# Nanobody contacts on a Bacillota HTH domain protein

The site on this HTH domain protein from Bacillota poses a mixed chemical problem. Its helices, strand and loops combine nonpolar side chains, which favor burial, with charged groups and backbone amides, which need new partners when water is displaced. A binder, here a nanobody, has to satisfy both at once.

Target sequence: MEKHRRNIGEVSGIEQQIELNDTQKKIIKLLLEDNQLSAIKLADRIGIASRNIESNIKKLKELGILIRHGSPKNGYWEVTLTY

Starting nanobody: DVQLVESGGGLVQPGGSLRLSCAASGFDSVFPAMGWFRQAPGKEREFIGAIDWGSGSTFYAISEKGRFTISRDNSKNTLYLQMNSLRPEDTAVYYCAKILGTTGGPKVVIGYWGQGTLVTVSS

The predicted pose of the binder on its target:
């Protein structure tokens, strides 16, 4: 009988928990609003140096949260977060 | 910014029930999901389940199905975890979290953690 039981919202395979810092959360929020923002514009809006934005973008890419489409100059960001 | 405060933990006998609360402030509408995790002594923190704040849709880890129910009260900005049929192995610190989403398959991305509330199930 157990094989006929239903588990609403069953989520298998969630094994990792990733916590983002404040800068990373702000980057994601801004890119969800405008996915073509440059590192310079992100830095200006968040109020930190561009190199810190670039470092955090690199980490978000390594985590699989951001994907760059197109060229560095003429592309856009995909935010891969789903729910 | 966002602050999460868990409450309702305590000592309970096996077979008992307990309801945990998580009061949220500084709501961030961009990231509308919240969930519960727990960490037993000597173990890694594990996912219990989550709720989409807007829709109320819930998702649960396989191991916790049938005994735990997640709900929320929009008017109080409060997340709940109803735990029934408690067992000694449910002893853990229970955390609520603001969930940003999932990515790359099985990775859950957390924006904010609460401080935790201890649940002890004494045999």
């Amino acid at each position: 009988m157990e094989k006929h039981r239903r588990n609403i919202g069953e989520v298998s395979g969630i094994e990792q928990q990733i916590e983002l810092n404040d800068t990373q959360k702000k980057i994601i929020k801004l890119l969800l609003e405008d996915n073509q923002l440059s590192a310079i514009k992100l830095a200006d809006r968040i109020g930190i140096a561009s190199r810190n934005i670039e470092s955090n973008i690199k980490k978000l890419k390594e985590l699989g949260i951001l994907i760059r489409h197109g060229s560095p100059k003429n592309g856009y960001w995909e935010v891969t977060l789903t729910y | 910014d966002v602050q999460l405060v868990e409450s309702g933990g305590g000592l309970v006998q096996p077979g008992g029930s307990l309801r945990l609360s998580c009061a949220a402030s500084g709501f961030d509408s961009v990231f509308p999901a919240m969930g519960w995790f727990r960490q037993a002594p000597g173990k890694e923190r594990e996912f219990i389940g989550a709720i989409d704040w807007g829709s109320g849709s819930t998702f649960y880890a396989i191991s916790e199905k049938g005994r735990f129910t997640i709900s929320r009260d929009n008017s109080k900005n409060t997340l709940y975890l109803q735990m029934n049929s408690l067992r000694p192995e449910d002893t853990a610190v229970y955390y609520c979290a603001k969930i940003l989403g999932t990515t790359g398959g099985p990775k859950v991305v957390i924006g904010y953690w609460g401080q935790g509330t201890l649940v002890t199930v004494s045999s």

All structures and effects on binding are computed, not measured, and reflect how a structure prediction model judges the interface. Residues are numbered sequentially along each chain, not by an antibody scheme. Each round mutates the template, meaning the best design so far.

## CDR3 and the CDR1 edge

Round 1 combines F59W, G101L and G111R, and is expected to hurt badly. In the template, binder F59 rests on target V11, G101 grazes target L81 and T82, and the G111 backbone hydrogen-bonds to target K25. All three mutations add bulk, and R111 may put a positive charge beside that lysine. The variant has no reliable modelled pose, so the cause stays open.

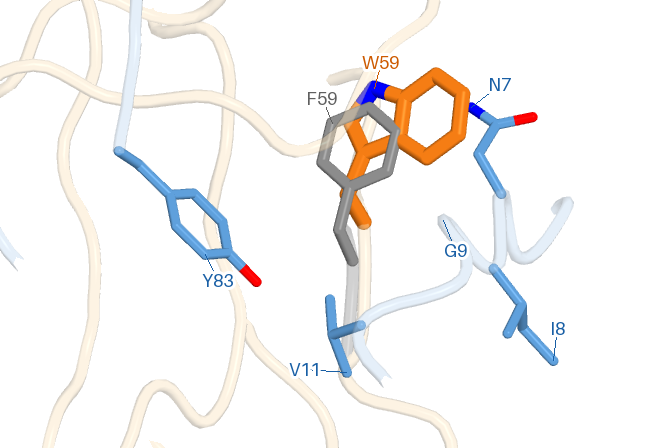
F59W is shown with target N7, I8, G9, V11 and Y83, with the old side chain gray, the new one orange and target residues blue. Only one of the repeated predictions is pictured each time, with dashes for its possible hydrogen bonds; the description keeps to bonds found in a majority of the models.

Round 2, A33G, is predicted to be helpful and becomes the template. Binder A33 in CDR1 packs against target Y83, whereas glycine hardly reaches it, and binder K107 gains a hydrogen bond to the backbone of target L63. Removing the methyl group may give the target's terminal tyrosine room to settle.

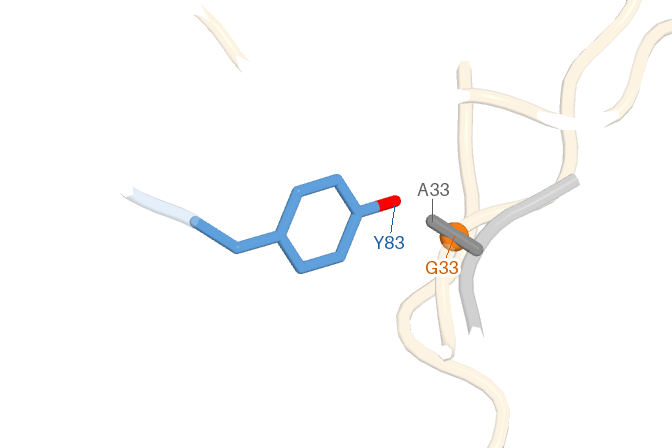
A33G is shown with target Y83.

Round 3 makes L100D in CDR3, which is predicted to be very harmful. The leucine lies against target L20 and K25, and with aspartate the binder cannot be placed with confidence. Burying a carboxylate beside a leucine probably costs more than the nearby lysine can repay.

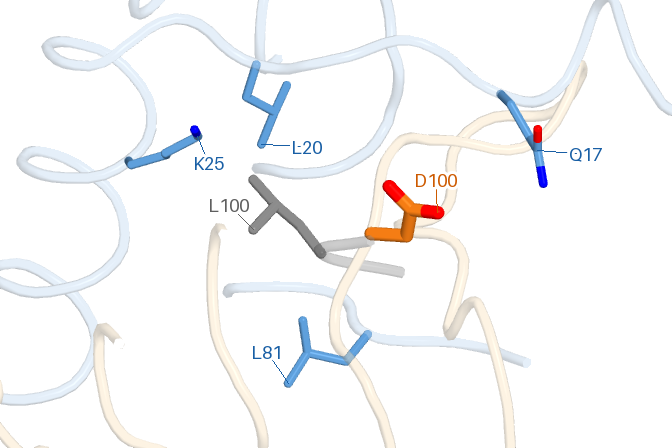
L100D is shown with target Q17, L20, K25 and L81.

In round 4, V30I is predicted to be harmless but no improvement, so the template stays. Both side chains touch target K29, and the I30 backbone adds a hydrogen bond to target Y83. This CDR1 position seems to tolerate one more carbon.

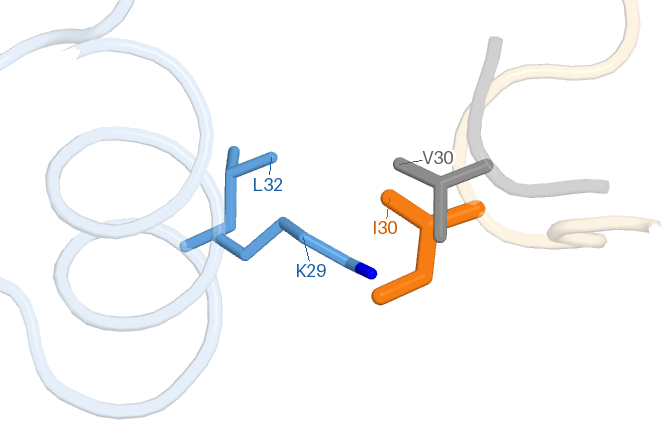
V30I is shown with target K29 and L32.

Round 5, T103R, is expected to hurt severely. The CDR3 threonine hydrogen-bonds to target T80 and the backbone of target G64, while arginine only brushes target T82 and Y83. The binder shifts, and its V30 and F31 leave target K29. Losing two polar contacts without replacement is a plausible cause.

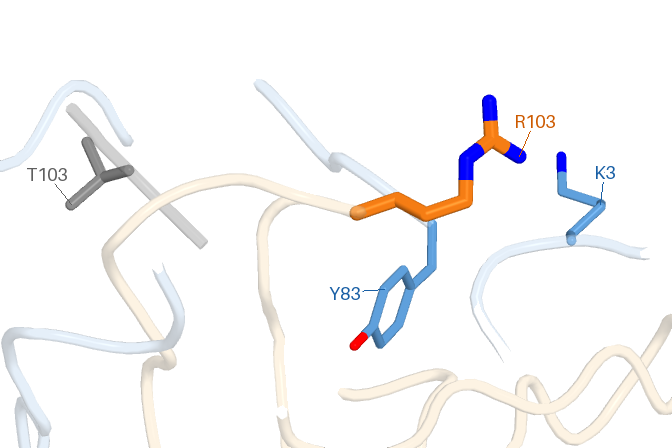
T103R is shown with target K3 and Y83, with the old binder overlaid on the new pose.

Round 6 brings G33A, I99A and K107R, a set predicted to be harmful. Binder positions 33 and 99 lose their faint contact with target Y83, and the pose moves. R107 keeps the lysine's contacts with target Q16, I18 and L63. Undoing A33G probably contributes, though the effects of the other two mutations cannot be separated.

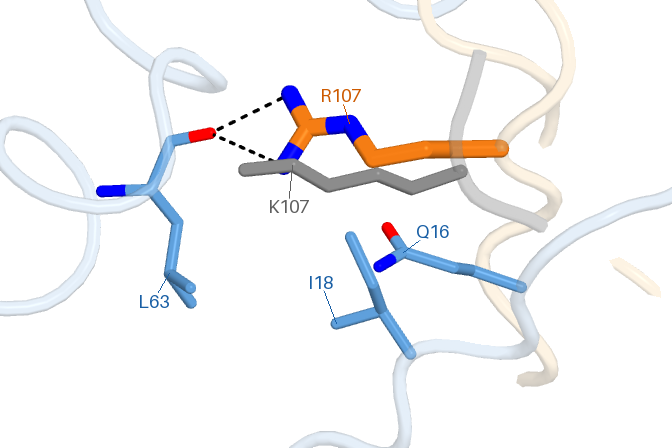
K107R is shown with target Q16, I18 and L63.

G33L, F59S and V109E, in round 7, are expected to hurt greatly. In the template, binder G33 sits near target Y83, F59 touches target I8, and V109 nestles among target L20, I65 and L81. No dependable pose emerges for the variant. A glutamate in that nonpolar cluster is a reasonable suspect, but it is not tested alone.

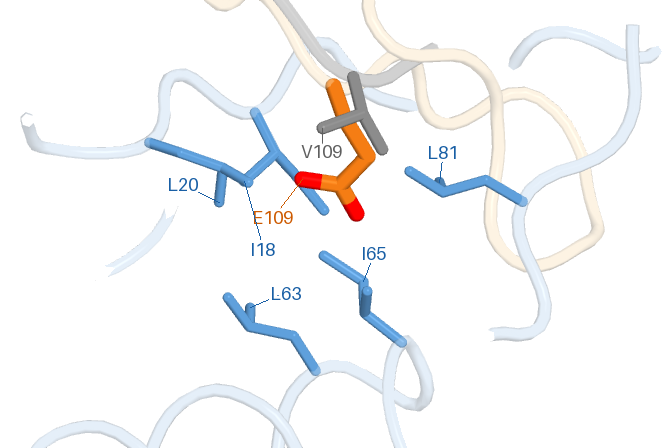
V109E is overlaid on the earlier pose, with target I18, L20, L63, I65 and L81.

Round 8 pairs V30I with I99R and is predicted to be very harmful. Binder V30 contacts target K29 and I99 skims target Y83 in the template, but the variant's placement is too uncertain to read. Since V30I alone is neutral, I99R is the likely cause, perhaps because a long, charged side chain fits poorly at the base of CDR3.

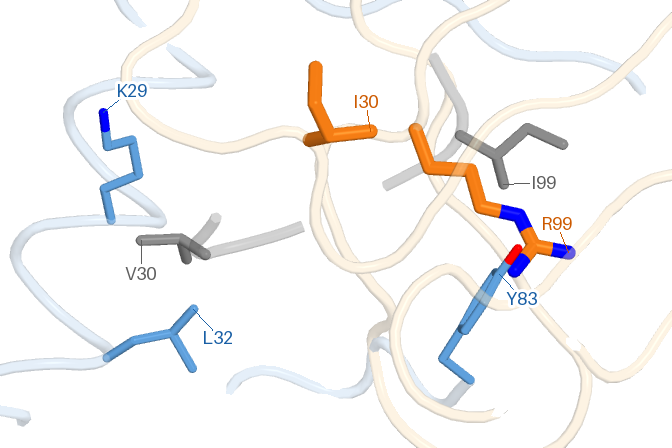
V30I and I99R are overlaid on the earlier pose, with target K29, L32 and Y83.

Round 9 combines V30I, P32K and T103R, which together are expected to help, and all three enter the template. The binder repositions: I30 moves from target K29 to K25 and I28, and residue 32 moves from target Y83 to L81. R103 gives up the bond to target G64, but hydrogen-bonds to target T80 and forms a salt bridge with target E78. Binder F31 now lies on target L20 and K25, and A50 meets target Y83.

Alone, V30I is neutral and T103R very harmful. P32K, or the combination, may therefore allow a pose in which the arginine finds partners.

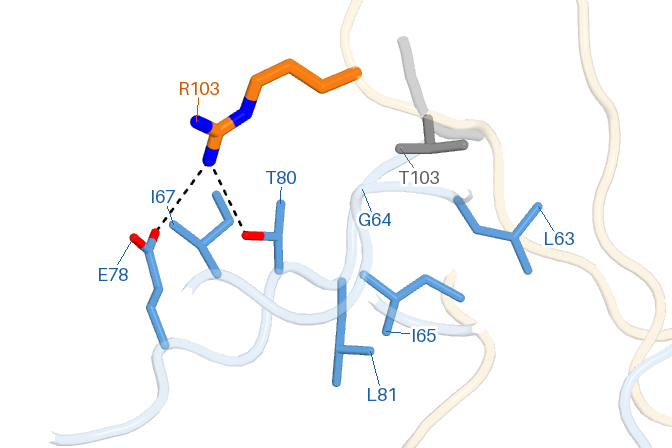
T103R is shown with target G64, I65, E78, T80 and L81.

## The target strand and the contacts flanking it

Round 10, K107Y, is predicted to be strongly harmful. The CDR3 lysine touches target Q16, and tyrosine adds target I18 and L63, including a hydrogen bond to the L63 backbone. However, the pose changes, pulling binder I30 off target K25 and I28 and binder K32 off target L81. The local gain seems to come at the expense of CDR1.

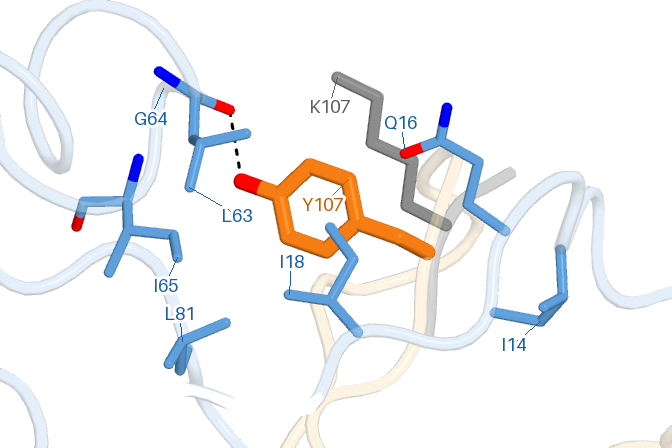
K107Y is shown with target Q16, I18 and L63.

In round 11, L100H with G101L is expected to hurt badly. Histidine keeps the leucine's contact with target L81, but L101 loses the glycine's backbone hydrogen bond with target T82. The binder also shifts, and its K32 leaves target L81. The broken backbone pairing may matter, as may the more polar residue at position 100.

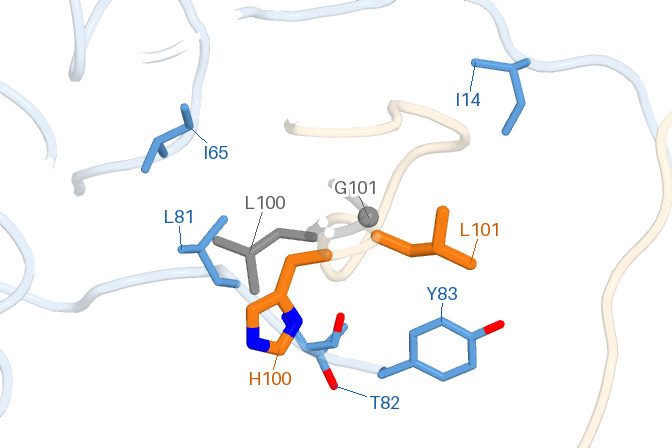
L100H and G101L are shown with target I14, I65, L81, T82 and Y83.

Round 12 makes P106Y and K107R, and the pair is predicted to be harmful. Y106 trades the proline's packing on target E15 for a backbone hydrogen bond with it, and stays paired with target Q16. R107 reaches beyond target Q16 to I18, L63 and the E62 backbone. These contacts do not explain the decline.

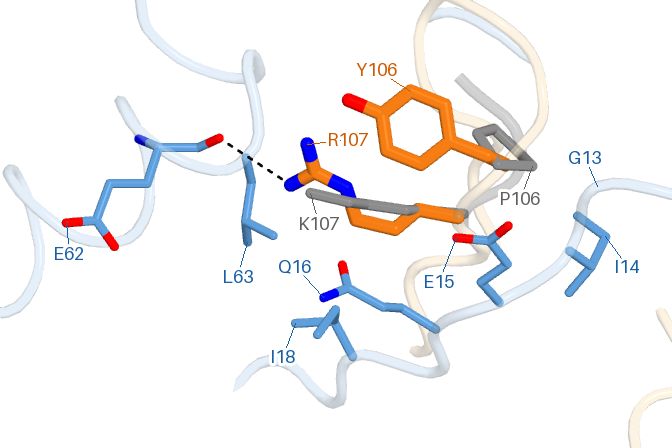
K107R and P106Y are shown with target E15, Q16, I18, E62 and L63.

F31V and K107H, in round 13, are expected to hurt. Valine loses the phenylalanine's hold on target L20 and K25, while H107 adds a hydrogen bond to target Q16 and contact with target I18. As the binder moves, its I30 leaves target I28 and its K32 leaves target L81. Valine may be too short to anchor CDR1, although either mutation could drive the shift.

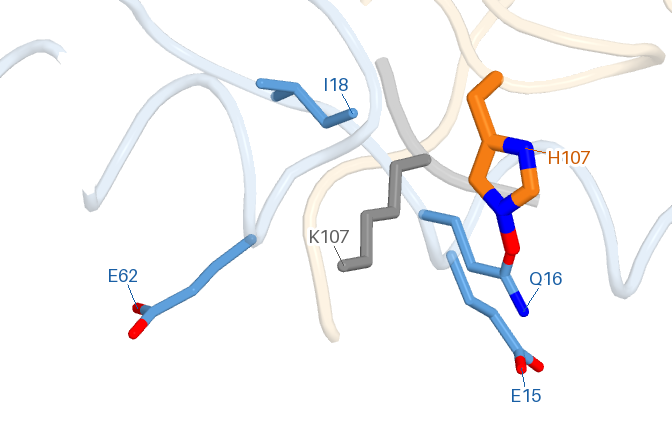
K107H is shown with target E15, Q16, I18 and E62.

## The target's N-terminal loop, helix face and C-terminus

Round 14 pairs S57R with K107R, is predicted to be helpful, and supplies the new template. Binder S57 in CDR2 has no stable partner, whereas arginine forms a salt bridge with target E10. R107 keeps target Q16 and adds target I18. Reaching the acidic loop residue is a plausible benefit, though this round alone cannot divide the credit.

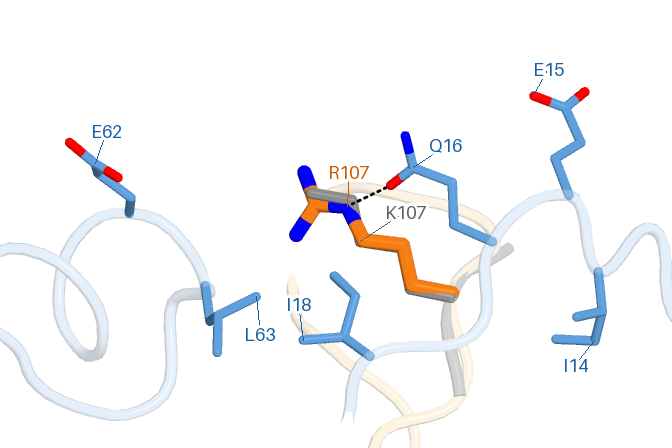
K107R is shown with target Q16, I18, E62 and L63.

Round 15, I30Y with F59V, is expected to hurt greatly. Where isoleucine touches target K25 and I28, tyrosine spreads over target I28, K29, L32 and L81. V59 keeps target E10 but loses target Y83. Binder K32 also loses target L81, and G101 loses a hydrogen bond to target T82. Crowding at position 30 and the missing ring at 59 are both possible causes.

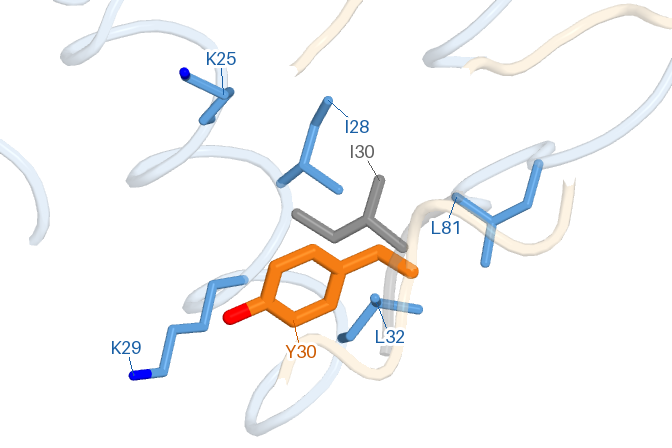
I30Y is shown with target K25, I28, K29, L32 and L81.

In round 16, P106A and V108K are predicted to make little difference and are not kept. A106 lets go of target E15, and residue 108 swaps packing on target I14 and Q17 for Y83 as the pose adjusts. The backbone hydrogen bonds with target Q16 and I18 survive, which suggests that this stretch depends more on its main chain than on its side chains.

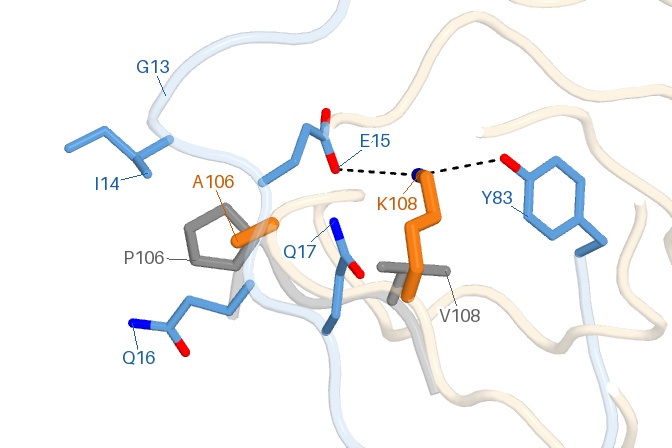
V108K and P106A are shown with target I14, E15, Q16, Q17 and Y83.

Round 17 makes P106Y alone, which is expected to help and joins the template. Tyrosine keeps the backbone bonds with target E15 and Q16 but not the packing on E15. Binder R107 loses target I18, and G101 loses one hydrogen bond to target T82, so the contacts offer no clear reason for the gain. This design differs from the unfavorable round 12 variant only by S57R, which supports a real predicted benefit from R57 in this setting.

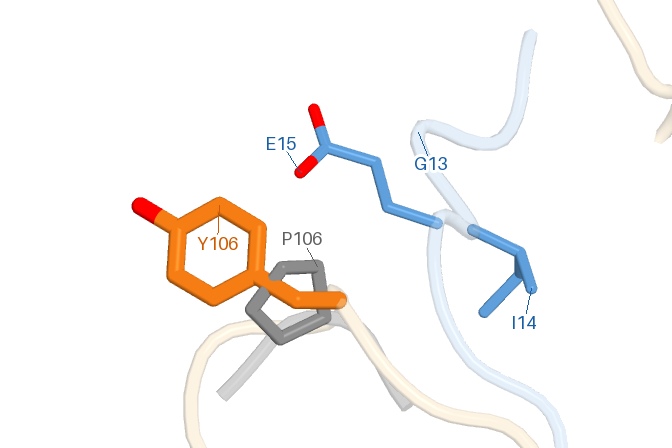
P106Y is shown with target G13, I14 and E15.

Round 18 combines G33L, R57S and Y106P, and is predicted to be very harmful. L33 presses on target Y83, which glycine scarcely meets, and binder A50 and I99 lose that tyrosine as the pose moves. S57 drops the arginine's contact with target I8, while P106 regains packing on target E15. Leucine may crowd the space around the tyrosine, but two favorable mutations are also undone.

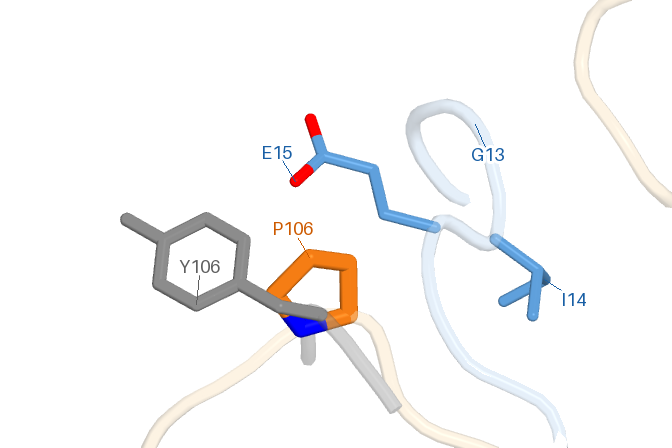
Y106P is shown with target G13, I14 and E15.

Round 19, G101Y, is expected to hurt severely. Tyrosine retains the backbone bond with target T82 and adds packing on target I14 and Y83. Meanwhile, binder I30 loses target K25 and L81, and binder K32 also loses L81. Bulk at this position appears to unsettle CDR1 even when the backbone pairing holds.

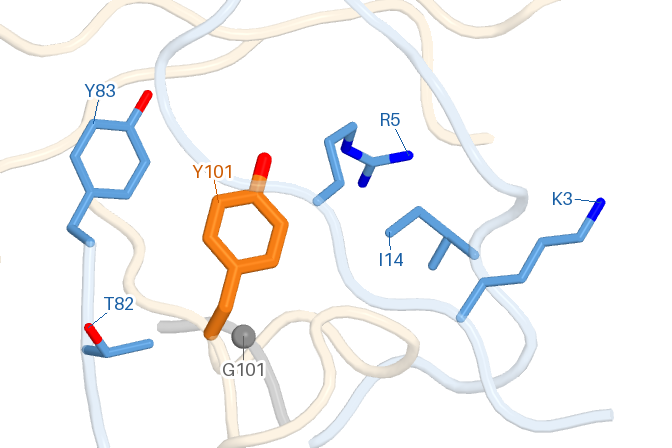
G101Y is shown with target K3, R5, I14, T82 and Y83.

## The whole interface

The best design comes from round 17. It carries V30I, P32K, A33G, S57R, T103R, P106Y and K107R, has a confidently modelled interface, and is predicted to bind far better than the start.

Final nanobody: DVQLVESGGGLVQPGGSLRLSCAASGFDSIFKGMGWFRQAPGKEREFIGAIDWGSGRTFYAISEKGRFTISRDNSKNTLYLQMNSLRPEDTAVYYCAKILGTRGGYRVVIGYWGQGTLVTVSS

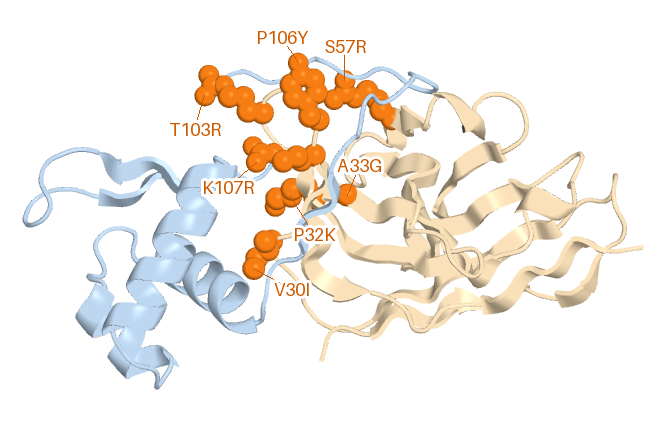
The final complex has the target in pale blue and the binder in pale orange, with side chains that differ from the start as orange spheres.

The predictions favor a CDR3 whose backbone pairs with the target: binder positions 106, 108 and 110 with target E15, Q16, I18 and L20, and position 101 with target T82. Beside that pairing they favor nonpolar side chains, with binder I99 on target Y83, L100 on target L81, and V109 on target L20 and L63. Framework residues F37, R45 and W113, never mutated here, cover target Q17 and E19.

In CDR1, the preferred set is a medium aliphatic residue at 30 and phenylalanine at 31, both against the target helix, with glycine at 33. Binder K32 and R103 are best adopted together with I30. In CDR2, the models favor arginine at 57, toward the target's N-terminal loop, and retain phenylalanine at 59 against target Y83. Binder Y106 and R107 are favored as a pair only when R57 is present.

The predictions argue against charge at binder positions 99 and 100, and probably 109, and against bulk at 101 or tyrosine at 107. Extra contacts at one residue are a poor guide when they come with CDR1 losing its hold on target K25, I28 or L81.